# Mutating a minibinder against a CBS domain-containing protein

The target is a CBS domain-containing protein from Burkholderiales.

Target sequence: MPIMECCNIGVVCCDADASIPQVAELMRRHHVGDVVVVEYQDDKRIPVGIVTDRDIVMETVALQVDTEVFTAGDLMSAPVVSVQKDDGFIETLRLMRNNKIRRLPVVSADGALYGIVTADDIVRLLAMELSMMTSAIVEQPIREGRLRK

Starting binder sequence: SDGSDSSDDREERRERREEEEARKMRSIFLLQRAYPRLQAKLKRARRRRRRGGSSAAARREARRLRPFLRNLAKRILILAQ

Every structure and every effect on binding described here is a computational prediction rather than a measurement.

## F68->L

F68, on the binder's second helix, rests against target V65 and V69. How does a candidate with leucine here fare?

It far outperforms the starting design in silico and becomes the incumbent. L68 lies against target D66, while binder L30 and L31 gain contacts with target F70 and V65, respectively. Removing the bulky ring may let both helices settle more snugly.

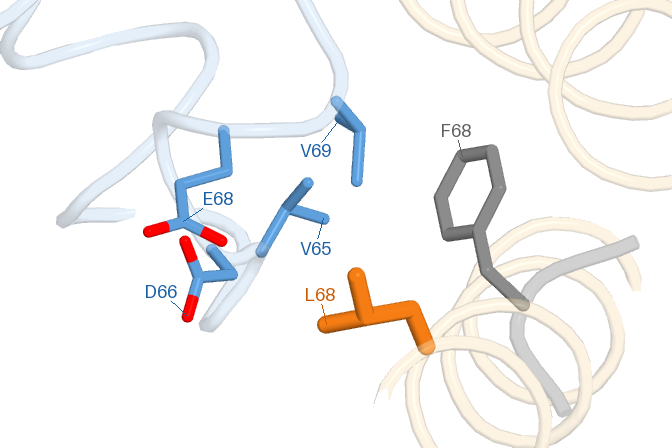
F68->L beside target V65, D66, E68 and V69, with the old side chain gray, the new one orange and target residues blue. The close-ups each come from a single predicted structure, whose polar contacts are dashed; only those that persist from model to model count as bonds in the text.

## S27->E, L31->F and R75->Q

On the binder's first helix, S27 hydrogen-bonds to target E59, and L31 touches target V65 and F70. On the second, R75 engages target L63, Q64 and V65. What happens when they become glutamate, phenylalanine and glutamine?

The candidate ranks far worse, and no reliable binding arrangement emerges. Repulsion from target E59 or crowding by the new ring is plausible, but neither is isolated.

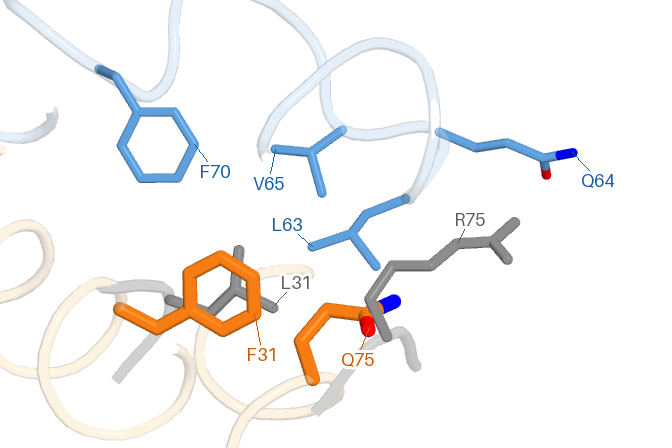
L31->F and R75->Q near target L63, Q64, V65 and F70.

## L69->M

Binder L69, on helix 2, makes no consistent target contact. Does methionine here matter?

Yes, it underperforms in silico. M69 also stays clear of the target, so its contacts offer no explanation. Binder L72 loses touch with target V65, suggesting an indirect effect.

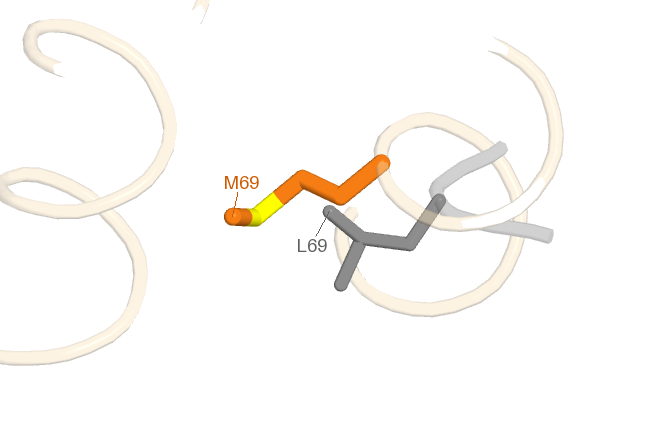
L69->M, with no target residue near enough to draw.

## R75->M and L79->V

Binder R75 hydrogen-bonds to target Q64 and the backbone of target L63, which binder L79 also touches. How do methionine at 75 and valine at 79 compare?

Together they rank worse. M75 meets target V65 without those hydrogen bonds, and V79 still reaches target L63. The cost could lie in the lost bonds or in valine's smaller surface.

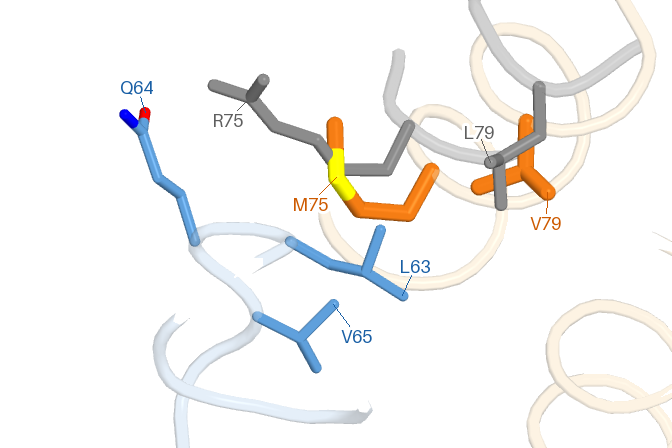
R75->M and L79->V beside target L63, Q64 and V65.

## R26->A, L68->Q and R75->K

Binder R26, on helix 1, bonds to the backbone of target L75. L68 touches target D66, and R75 bonds to target L63 and Q64. What do alanine, glutamine and lysine bring?

This candidate underperforms by a wide margin in silico. Q68 hydrogen-bonds to target D66, but A26 loses contact, and K75 keeps the bond to target L63 while dropping that to Q64. The losses may outweigh the gain.

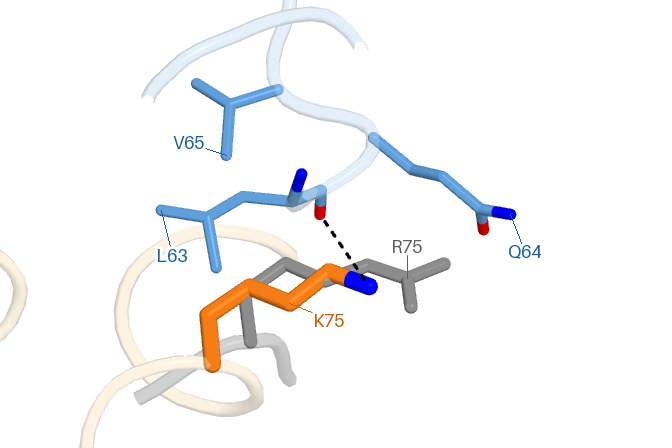
R75->K beside target L63, Q64 and V65.

## A40->R and L68->K

Binder A40, on helix 1, has no regular partner, while L68 sits against target D66. What follows from making both positively charged?

The ranking hardly moves, and the incumbent stays. R40 finds no partner, whereas K68 forms salt bridges with target D66 and E68. These may be offset as binder L38 leaves target V69 and binder E61 approaches the similarly charged target E68.

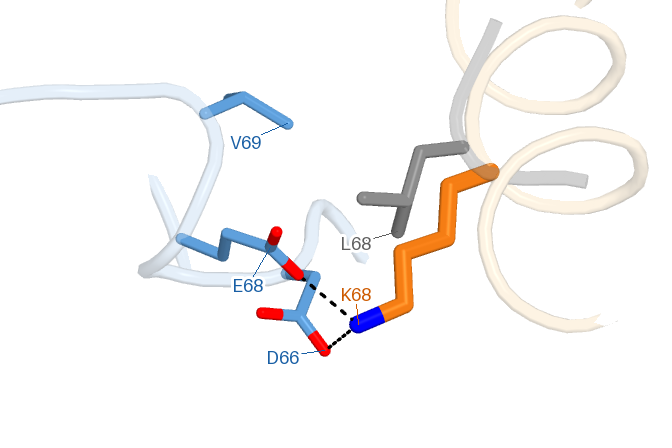
L68->K near target D66, E68 and V69.

## N71->Q

Binder N71, on helix 2, hydrogen-bonds to the backbone of target Q64. What does a longer amide do?

It ranks about level and is not kept. Q71 touches target V65 and D66 and bonds to the latter's backbone, apparently an even trade.

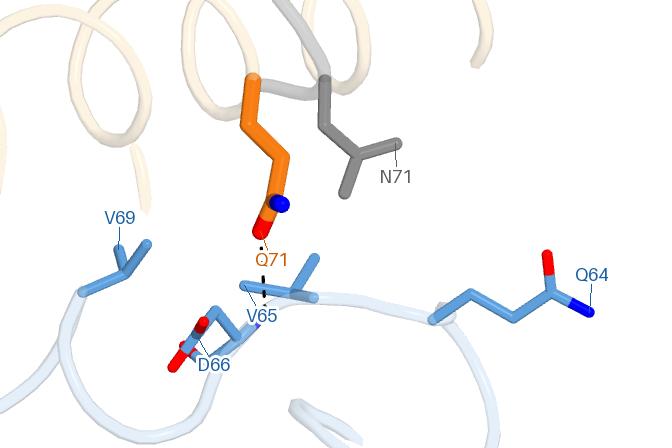
N71->Q near target Q64, V65, D66 and V69.

## L30->S and R75->L

Binder L30 lies against target E59 and F70, and R75 bonds to target L63 and Q64. How does a candidate with serine and leucine in their places rank?

Far worse, with no dependable placement on the target. Serine offers little hydrophobic surface and leucine cannot reproduce arginine's hydrogen bonds, so both helices may lose their hold.

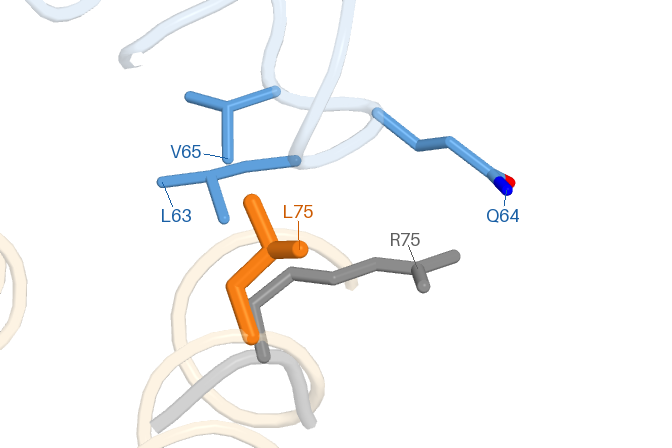
R75->L, overlaid on the incumbent's pose, near target L63, Q64 and V65.

## F29->A, L30->I and L72->A

Binder F29 lacks a consistent target contact, L30 touches target E59 and F70, and L72 on helix 2 touches target V65 and V69. What comes of isoleucine at 30 with alanines at 29 and 72?

The candidate outperforms the incumbent in silico and replaces it. I30 keeps leucine's partners and adds target D74 and L75, while binder R26 gains a salt bridge to target D55. Neither alanine engages the target. Isoleucine's branching may suit this patch, or trimming bulk may reseat the helices.

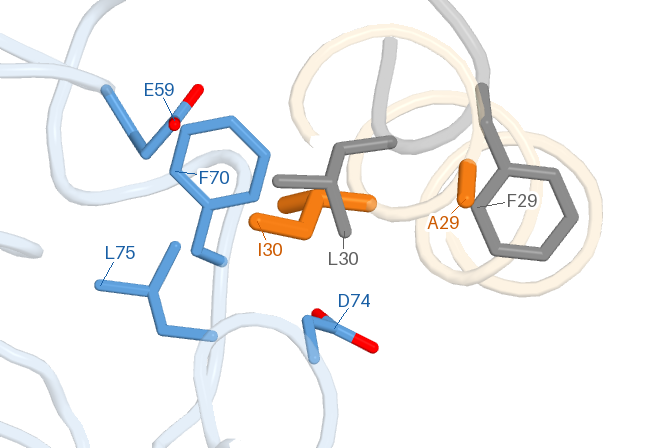
L30->I and F29->A with target E59, F70, D74 and L75.

## L38->K, L68->Y and L79->I

Binder L38 touches target V69, L68 now spans target D66, E68 and V69, and L79 meets target L63. What if these leucines become lysine, tyrosine and isoleucine?

The result ranks far worse, and its position on the target is uncertain. A charge beside target V69, or a ring at binder position 68, could disturb the packing.

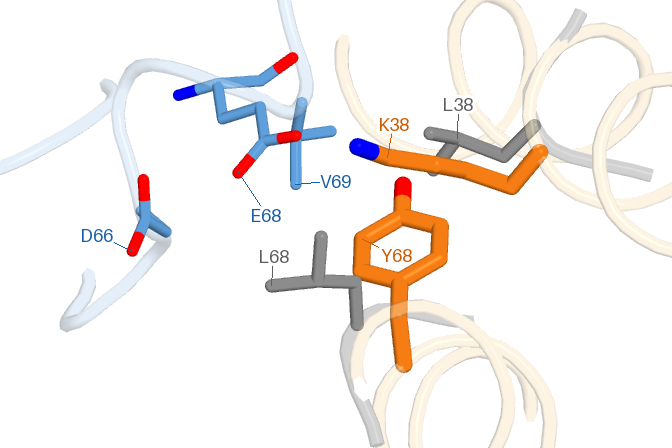
L68->Y and L38->K, overlaid on the incumbent's pose, near target D66, E68 and V69.

## L38->A

From helix 1, binder L38 contacts only target V69. What is the effect of shortening it to alanine?

The candidate underperforms heavily in silico. A38 no longer reaches target V69, and binder L68 loses that contact too. L38 probably supports a hydrophobic cluster around this valine.

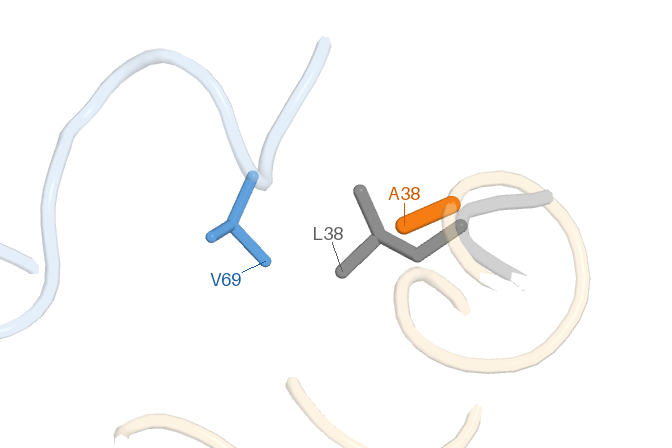
L38->A beside target V69.

## S55->T

Binder S55, on helix 2, has no regular target partner. Does threonine change the ranking?

Not appreciably, and the incumbent remains. T55 is likewise unengaged and the other contacts persist, as expected of a conservative mutation outside the interface.

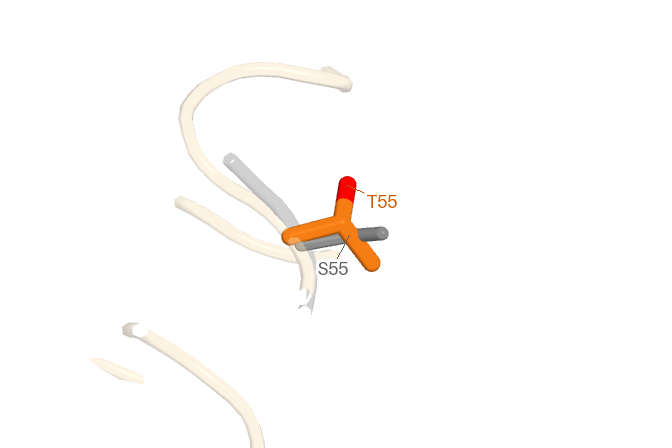
S55->T, with the old binder overlaid on the new pose and no target residue nearby.

## S27->A and L68->G

Binder S27 bonds to target E59, and L68 covers target D66, E68 and V69. How do alanine and glycine fare in their places?

They rank far worse. A27 only grazes target E59 and L63, G68 scarcely meets target V69, and binder I30 and L31 lose some packing. The missing hydroxyl, lost bulk and glycine's tendency to loosen helices could all contribute.

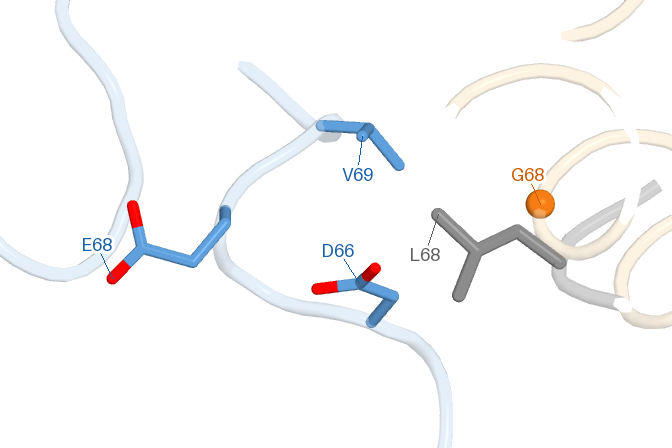
L68->G near target D66, E68 and V69.

## L31->M and A34->L

On helix 1, binder L31 touches target V65 and F70, and A34 sits against target V69 and F70. What happens with methionine at 31 and leucine at 34?

In silico, the pair underperforms badly and yields no trustworthy complex. Leucine may be too large for alanine's space, although methionine could share the blame.

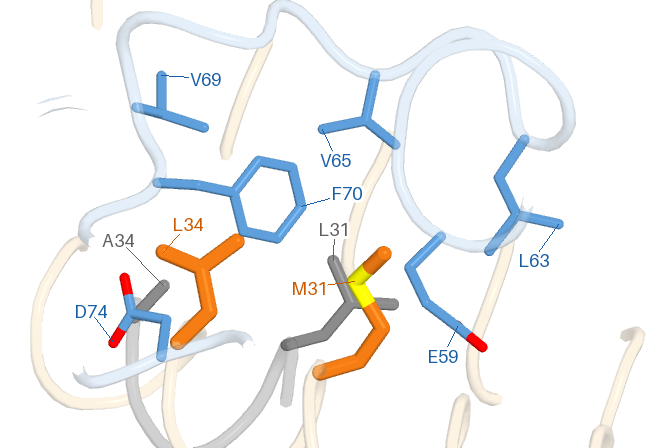
A34->L and L31->M near target V65, V69, F70 and D74.

## I30->L, L31->R and A34->I

Binder I30, L31 and A34 all gather around target F70. Where do leucine, arginine and isoleucine at these positions place the candidate?

It ranks far worse than the incumbent. R31 forms a salt bridge with target E59 and I34 touches target F70 and D74, but L30 loses both of the latter. The binder shifts, and its R26 and R37 lose their bonds to the target backbone. Added charge and bulk probably displace helix 1.

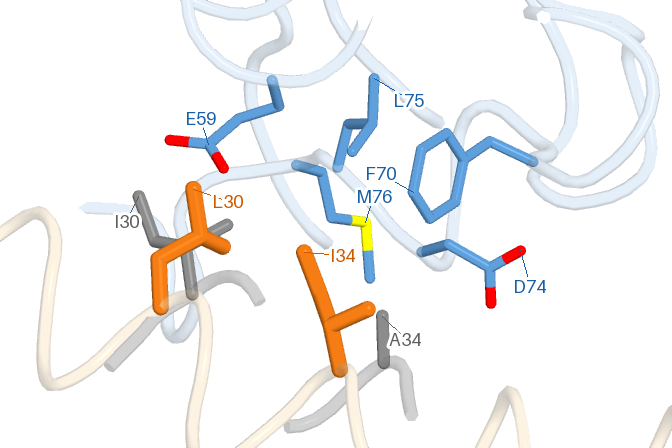
I30->L and A34->I near target E59, F70, D74 and L75, with the old binder overlaid on the new pose.

## S27->P

Binder S27 offers a hydrogen bond to target E59. How does proline compare?

Proline underperforms in silico. It touches target L63 but gives up the bond, and binder R23 leaves target M58. Either the lost hydroxyl or strain in the helix could be responsible.

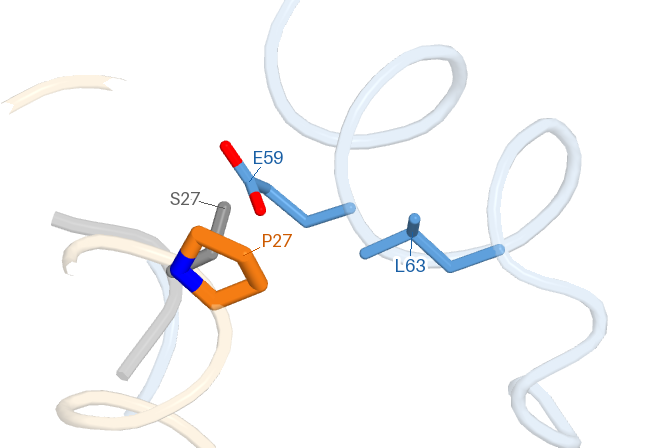
S27->P beside target E59 and L63.

## A34->N, L68->Y and N71->W

Binder A34 and L68 both touch target V69, and N71 bonds to the backbone of target Q64. What do asparagine, tyrosine and tryptophan do here?

The ranking is far worse, with no clear way for the binder to dock. Each replacement is larger, so crowding is a reasonable guess.

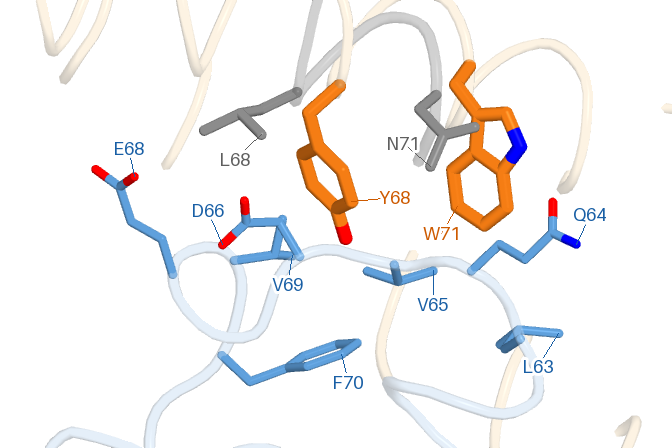
L68->Y and N71->W, overlaid on the incumbent's pose, near target Q64, V65, D66 and V69.

## N71->Q and R75->M

Binder N71 and R75 both hydrogen-bond to target Q64, and R75 also bonds to the backbone of target L63. How do glutamine and methionine fare together?

This candidate ranks better and takes over as incumbent. Q71 bonds to the backbone of target D66, while M75 lies against hydrophobic target L63 and V65. N71->Q alone is neutral and R75->M with L79->V ranks worse, both on an earlier incumbent. The pairing, the retained L79 or the intervening mutations may therefore make the difference.

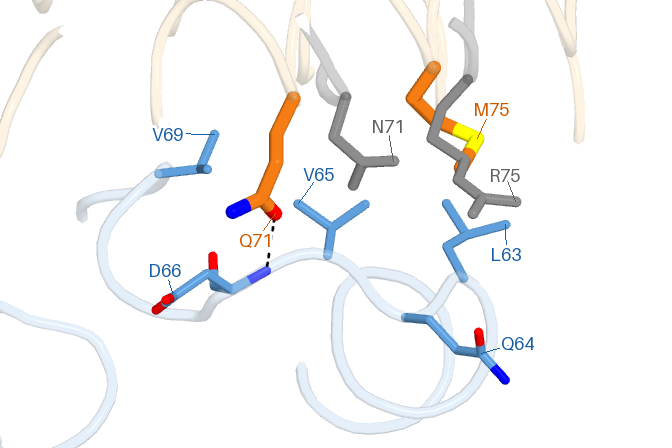
N71->Q and R75->M near target L63, Q64, V65 and D66.

## What this target wants from a binder

The best design carries F29->A, L30->I, F68->L, N71->Q, L72->A and R75->M, and far outperforms the starting binder in silico.

Final sequence: SDGSDSSDDREERRERREEEEARKMRSIAILQRAYPRLQAKLKRARRRRRRGGSSAAARREARRLRPLLRQAAKMILILAQ

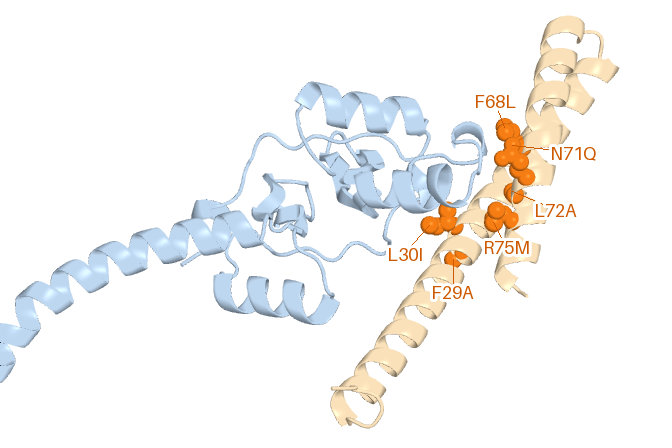
The final complex, with the target pale blue, the binder pale orange and mutated side chains as orange spheres.

The predictions favor a closely fitted hydrophobic face on helix 1: I30, L31 and a small A34 around target F70, with L38 reaching target V69. Polar contacts border it, with binder S27 bonding to target E59, and binder R26 and R37 pairing with target D55 and D74.

On helix 2, they favor leucine over phenylalanine at 68, where lysine also appears tolerated. They also favor Q71 on the target backbone in combination with M75, which joins L79 against target L63.

They disfavor alanine at binder position 38, proline at 27 and methionine at 69. Extra bulk at 31 or 34, serine at 30, and tyrosine or glycine at 68 also look risky, though that evidence comes only from combined mutations.